Designing a minibinder against a DUF7147 domain-containing protein

This site on a DUF7147 domain-containing protein from Bacillales poses a mixed chemical problem. A strand offers backbone groups that need hydrogen-bond partners, while its side chains place greasy leucines and methionine beside charged arginines. A binder has to cover the nonpolar surface without stranding the polar groups away from water.

The target sequence is: MDTQRFIELGEGFGDVFELCELIRTNRSRICRAFILEKDAAEEAVSLAVALFPAGGGHFMPVYICREGIRAGSARQRMFTDALDEAGAGPVTLKVRPSSVFGSPEEYYRHLTGVLRANRLLPAPELMLRARRQMPPL

The starting binder, 64 residues long, is: NNYSENTLIMDAVLTSPYMGDPQDAIDYVRRELRKIGFKLLKVESIRRVGSRWLMTIIVERLPQ

Predicted complex (target, then binder):
């Protein structure tokens, strides 16, 4: 349960058209867009866009087309074109394929960690201050 | 006062406008504490003020 929540489009299979519509209709909310190249899967990519929450929202949605997209394909170009029209651009990075994880939840937790570690998604800021030691009973 | 040298009270301030569930905030703090060598023993209090979670927690410093 993270501050980012992945939302699969087309149950993970490549409805890039819907992703492009989300980009066009939410231009002011685009935090970051991604082209995720899979280490073990040649010529396959995932496409994602993270949006800042809508007014009153409590998490950052990350919409993802996880499967069914070839690198350099017309579908990938639709995505980059939509981002260009919105005044944005994707960041490309290599990630592990989802098949090496035991569940979608585990995979998306891993992706969130990778993206935060690369400073590509905001992370919660934690400040800790020790008080004096435990008082007596 | 006599107290365990490895047990501390800490104040935690977690800033995240995107985290609306207190259990998510606690889980995040537990994970971050583990990374720096502390075990979360108890959450004495937790409240939200704006985009911040304010916690009083009891932690144990783990051996290096």
């Amino acid at each position: 349960m993270d501050t980012q929540r992945f939302i699969e489009l087309g149950e993970g299979f490549g409805d890039v058209f819907e992703l492009c519509e989300l980009i066009r209709t939410n231009r002011s909310r685009i935090c970051r867009a991604f082209i995720l190249e899979k280490d073990a899967a040649e010529e396959a990519v995932s496409l994602a866009v993270a949006l800042f929450p809508a007014g009153g929202g409590h998490f950052m949605p990350v919409y993802i087309c996880r499967e069914g997209i070839r690198a350099g394909s017309a579908r990938q170009r639709m995505f980059t074109d939509a981002l260009d029209e919105a005044g944005a651009g994707p960041v490309t990075l290599k990630v592990r394929p989802s098949s090496v994880f035991g569940s979608p939840e585990e995979y998306y937790r891993h992706l969130t960690g990778v993206l935060r570690a690369n400073r590509l998604l905001p992370a919660p800021e934690l400040m800790l201050r020790a008080r004096r030691q435990m008082p007596p009973l | 006062n006599n107290y365990s040298e490895n047990t501390l009270i800490m104040d935690a301030v977690l800033t995240s406008p995107y985290m609306g569930d207190p259990q998510d905030a606690i889980d995040y703090v537990r994970r971050e504490l583990r990374k720096i060598g502390f075990k979360l023993l108890k959450v004495e209090s937790i409240r939200r003020v704006g985009s911040r979670w304010l916690m009083t927690i009891i932690v144990e410093r783990l051996p290096q």

All structures and effects on binding described here are computed predictions, not measurements.

At the start, the binder's first strand pairs with the target backbone: I9, D11, V13 and T15 hydrogen-bond to target R131, R129, M127 and E125, respectively. The binder's helix covers target L126 and L128. Each trial makes one or more substitutions in the incumbent, the best design so far. Residues belong to the binder unless marked as the target's.

Trial 1 makes T7A, and predicted binding is essentially unchanged. Threonine and alanine both rest against target M134 from the first strand, so the hydroxyl seems to add little in this pose. The starting design remains the incumbent.

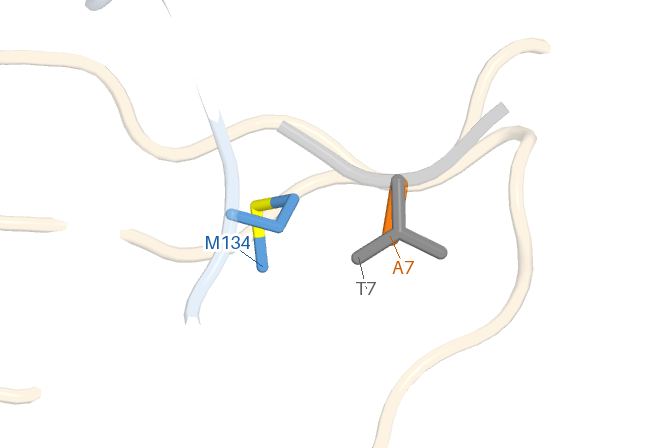
T7A beside target M134, with the old binder laid onto the new pose; the old side chain is gray, the new one orange and the target's residues blue. Throughout, dashed lines are the polar contacts of just the one model drawn; only those that persist from model to model count as bonds in the text.

Trial 2, L8Y, has a roughly neutral predicted effect. Leucine on the first strand only grazes target Q133, whereas the larger tyrosine lies against it. The added contact brings no evident benefit, and the substitution is not kept.

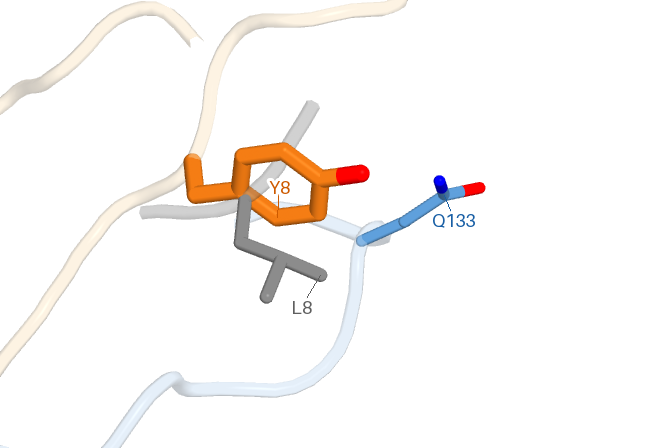
L8Y beside target Q133.

With I9L in trial 3, predicted affinity stays about level. Leucine keeps the backbone hydrogen bond to target R131 and adds one to target R132, while trading side-chain contact with target P135 for target R132. Gains and losses may cancel, and the incumbent stands.

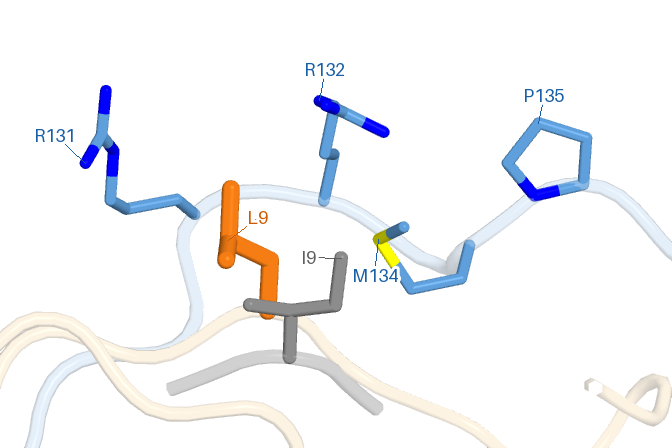
I9L with target R131, R132, M134 and P135.

Trial 4 combines L8Y/D24K, and predicted affinity increases greatly. Y8 now hydrogen-bonds to target R27 and lies against target S28 and Q133. On the helix, D24 touched target M1, but K24 has no stable partner. The binder shifts: N6 gains a hydrogen bond to target R27 and I9 pairs with the backbone of target R132, while S16 leaves target P124 and Y18 leaves target P53 and M60.

Since L8Y alone is neutral, the charge reversal at position 24 matters here, perhaps by favoring a pose in which tyrosine reaches the arginine. Whether D24K would suffice alone is untested. Both substitutions enter the new incumbent.

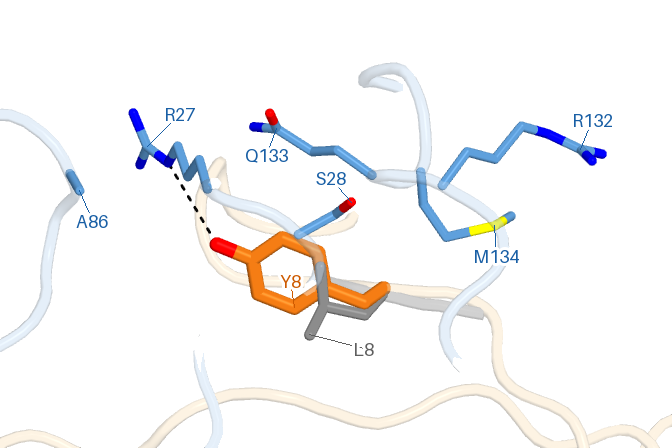
L8Y with target R27, S28 and Q133 among its neighbors, the old binder laid onto the new pose.

In trial 5, R61M is expected to reduce affinity sharply. R61, on the third strand, hydrogen-bonds to the backbone of target I30 and contacts both that residue and target A88. Methionine, whose side chain cannot donate such a bond, merely brushes target I30 and G87. N6 and Y8 also lose their bonds to target R27, suggesting that R61 steadies this whole corner. Arginine stays.

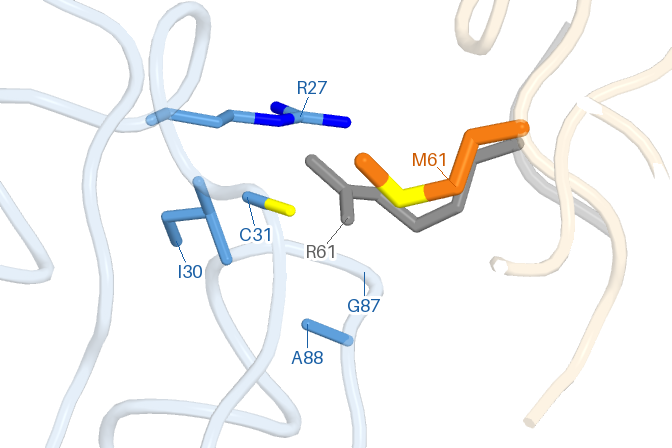
R61M with target R27, I30, G87 and A88.

Trial 6 introduces Y3R/E32Q, and the predicted effect is strongly negative. Y3, in the N-terminal loop, lies against target M134, whereas arginine finds no lasting contact. T7 also lets go of target M134, and E5 loses its backbone hydrogen bond to target Q133. On the helix, Q32 touches target L126 as glutamate did. The losses cluster near position 3, but the two effects cannot be separated, and neither substitution is kept.

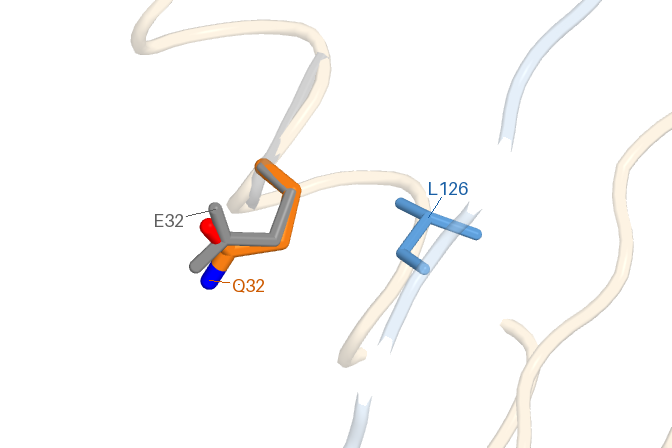
E32Q beside target L126, with the old binder laid onto the new pose.

Trial 7, E32K/I36V, is far inferior by the score. In the incumbent's helix, E32 touches target L126, while I36 nestles among target F52, L121 and P122 and makes a backbone hydrogen bond to target R32. The variant cannot be placed reliably, so its contacts are unknown. Reversed charge, a smaller hydrophobic side chain or both could be responsible, and the pair is dropped.

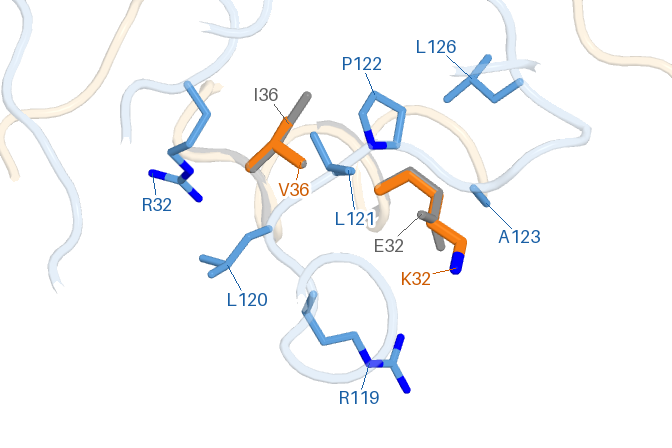
E32K/I36V laid onto the earlier pose, near target R32, L121, P122 and L126.

For F38K in trial 8, predicted affinity decreases steeply. F38, on the second strand, meets target F52, and the lysine variant has no dependable bound arrangement. Putting a charge in place of an aromatic partner probably spoils a nonpolar patch. Phenylalanine is retained.

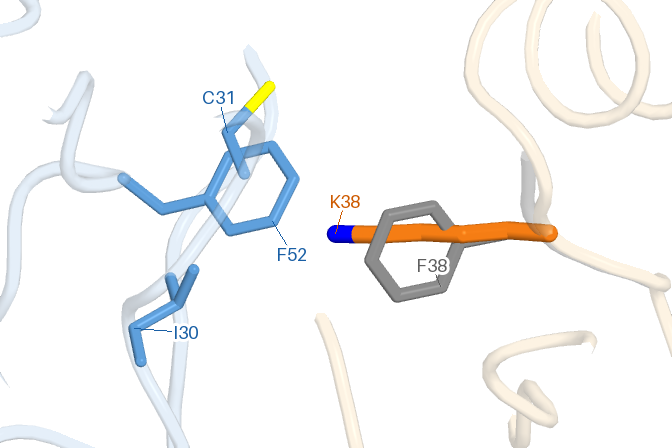
F38K laid onto the earlier pose, near target I30, C31 and F52.

Trial 9 repeats I9L, and predicted binding is improved. Both isomers contact target R131 and R132 and pair with their backbone, while leucine gives up contact with target M134. These contacts do not explain the gain. The same substitution is neutral in trial 3, so its value appears to depend on the background that L8Y/D24K provides. I9L joins the incumbent.

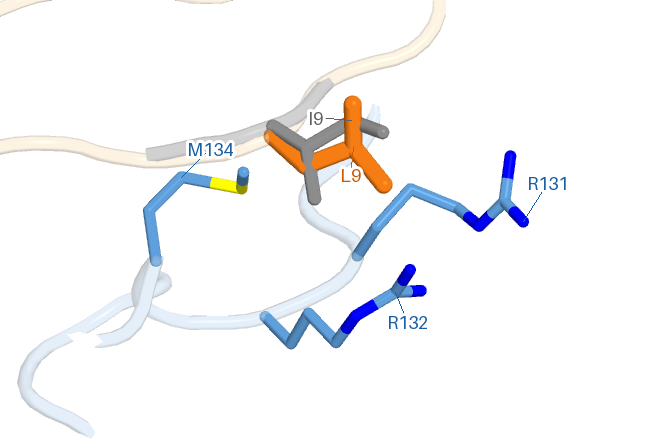
I9L with target R131, R132 and M134.

Trial 10 makes Y3S, and predicted binding is greatly reduced. Serine loses the ring's contact with target M134, and Y8 loses its hydrogen bond to target R27. This single substitution shows that position 3 matters in its own right, plausibly because an aromatic ring against methionine holds the loop in place. Y3 stays.

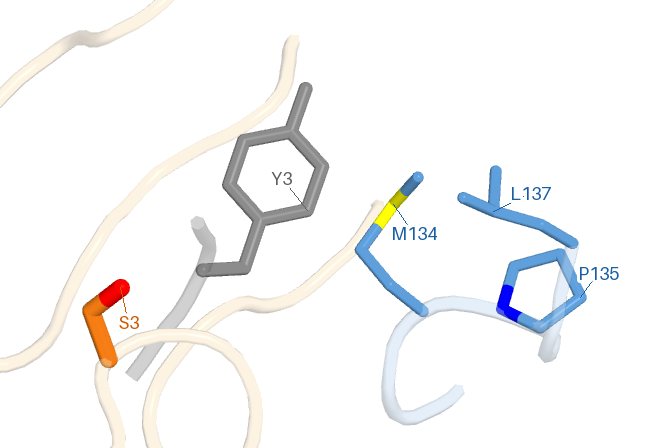
Y3S with target M134, P135 and L137.

In trial 11, E32K alone has a strongly negative predicted effect. Lysine still touches target L126, but the binder moves. S16 regains target P124 and Y18 meets target T3 and F52, while E5, N6 and Y8 all lose hydrogen bonds to target R27. An acid may suit this arginine-rich surface better than a neutral or basic residue, which would also fit trials 6 and 7. The incumbent keeps E32.

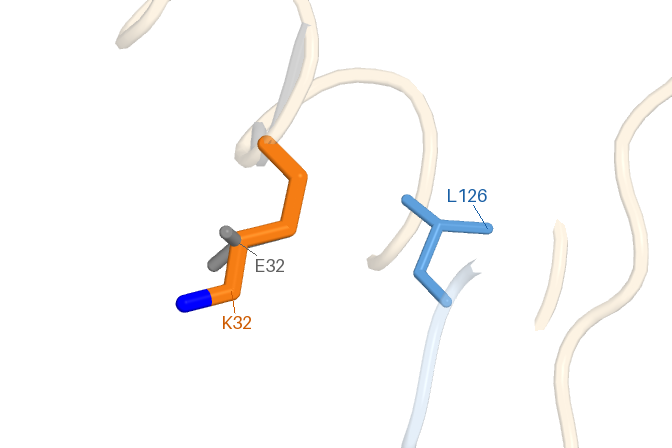
E32K beside target L126, with the old binder laid onto the new pose.

Trial 12, I58P, is expected to reduce affinity. Isoleucine on the third strand reaches target M134, and proline does not. E5 loses its backbone hydrogen bond to target R27, although L9 picks up target M134 and R61 bonds to the backbone of target R27. Lacking an amide hydrogen, proline may also disturb the binder's sheet. It is not adopted.

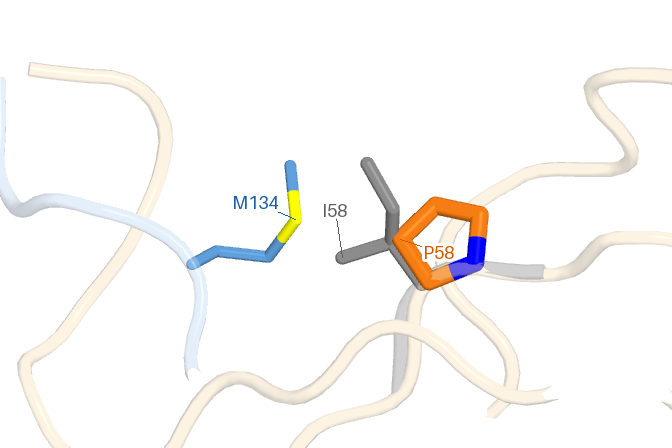
I58P beside target M134.

With Y8W/I57M in trial 13, predicted affinity decreases. Tryptophan lies against target S28, R132 and Q133 but lacks tyrosine's hydrogen bond to target R27. Position 57, on the third strand, only skims target L128 with either side chain. Elsewhere, M10 leaves target R129, while E32 and I36 gain contacts with target A123 and C31, respectively. The missing hydroxyl is a plausible cause, but neither substitution is isolated, and both are discarded.

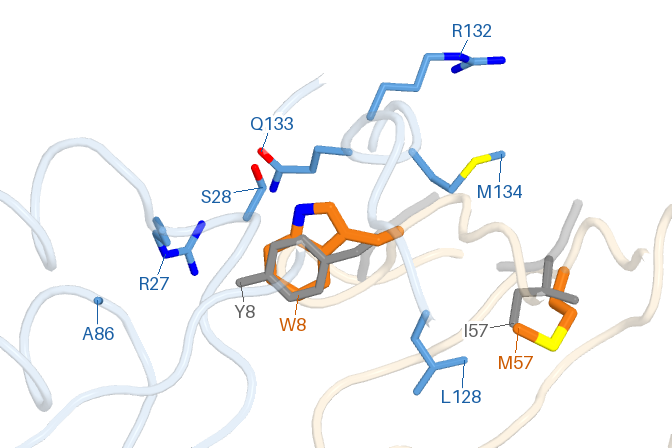
Y8W/I57M with target R27, S28, L128, R132 and Q133.

Trial 14 introduces N6I/G37E, which is far inferior by the score. Both positions lie in loops: N6 hydrogen-bonds to target R27, and G37 sits just within reach of target R32. No trustworthy pose emerges for the variant. Isoleucine has no polar side-chain group, and glutamate may not tolerate the backbone shape that glycine allows, so either could contribute. The incumbent is unchanged.

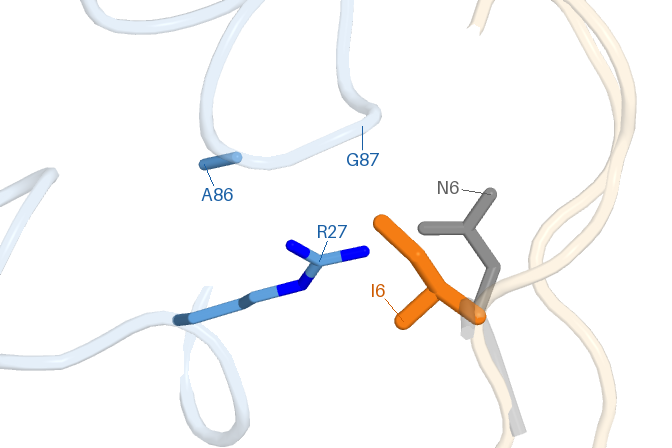
N6I laid onto the earlier pose, near target R27, A86 and G87.

In trial 15, N1R/Y3N, the predicted effect is negative. N1's faint contact with target L137 disappears, as does Y3's contact with target M134. E5 and Y8 lose their bonds to target R27 and R61 leaves target A88, though E32 and R61 gain hydrogen bonds to the target backbone. The resemblance to Y3S points toward the missing ring, without excluding a role for N1R. Neither is carried forward.

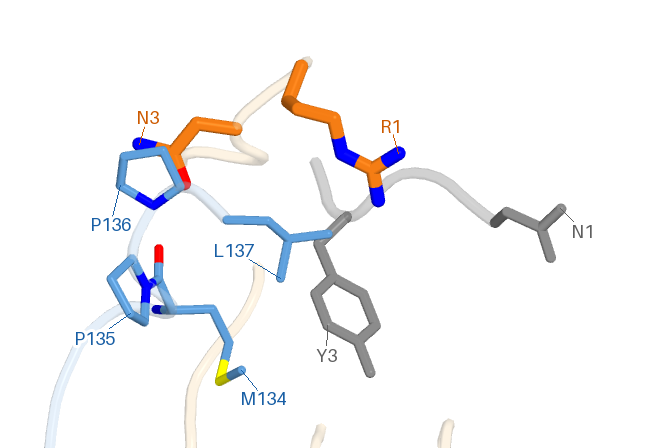
N1R/Y3N near target M134, P135, P136 and L137, with the old binder laid onto the new pose.

Trial 16 makes I58F, and predicted affinity decreases sharply. Phenylalanine still meets target M134. As with proline, E5 loses its backbone hydrogen bond to target R27, while R61 gains a bond to that residue's backbone. The contacts do not account for the size of the drop, though the position may need isoleucine's particular shape. I58 remains.

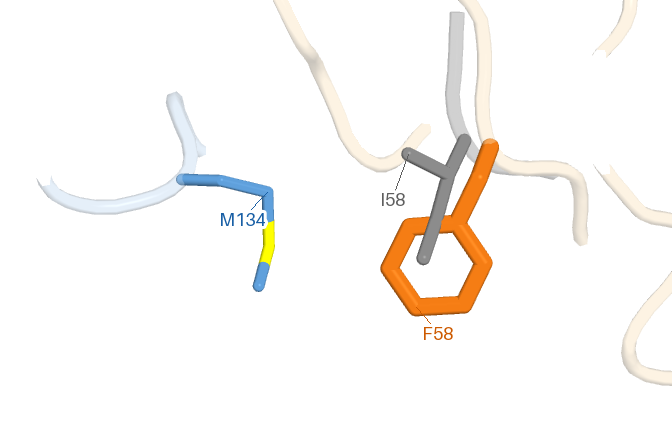
I58F beside target M134.

For E5L/R61G in trial 17, predicted binding is greatly reduced. Leucine in the N-terminal loop keeps the backbone hydrogen bond to target Q133 and touches target P136, but forfeits glutamate's salt bridge and backbone hydrogen bond to target R27. Glycine loses R61's hold on target I30 and A88, and Y8 no longer bonds to target R27. Trial 5 suggests that removing R61 could be enough, so the cost of E5L is uncertain. Both are dropped.

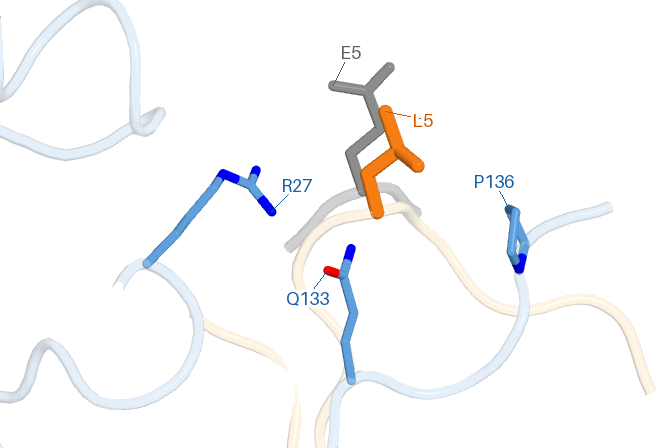
E5L with target R27, Q133 and P136.

The best design overall is that of trial 9, carrying L8Y/I9L/D24K. Its predicted affinity is far above that of the start, and its interface is modelled with confidence.

Its sequence is: NNYSENTYLMDAVLTSPYMGDPQKAIDYVRRELRKIGFKLLKVESIRRVGSRWLMTIIVERLPQ

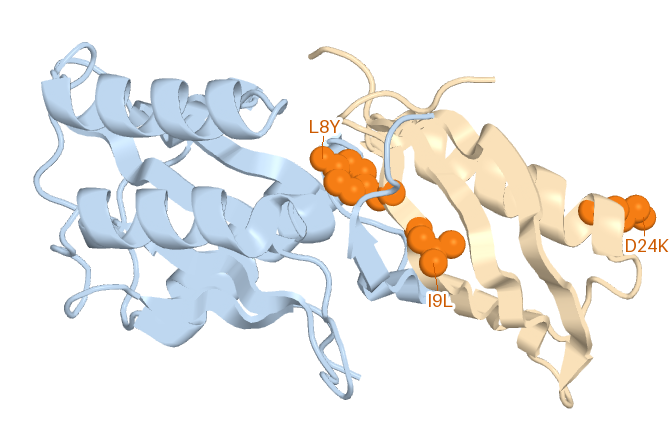
The whole final complex, with the target pale blue, the binder pale orange and the side chains that differ from the start as orange spheres.

The predictions favor a binder whose first strand pairs with the target backbone through positions 7, 9, 11, 13 and 15, with D11 forming a salt bridge to target R131. They favor tyrosine at 8 together with lysine at 24 and, in that setting, leucine at 9. Polar groups at 5, 6 and 8 surround target R27, and arginine at 61 reaches the backbone of target I30. The nonpolar patches are best served by Y3 and I58 against target M134, and by I36 and F38 against target F52, while glutamate is preferred at 32. The changes to avoid, by these predictions, are removing the ring at 3, placing lysine at 32 or 38, putting proline or phenylalanine at 58, and replacing R61. Many inferior variants lose hydrogen bonds to target R27, so that network is worth checking even after a substitution made elsewhere.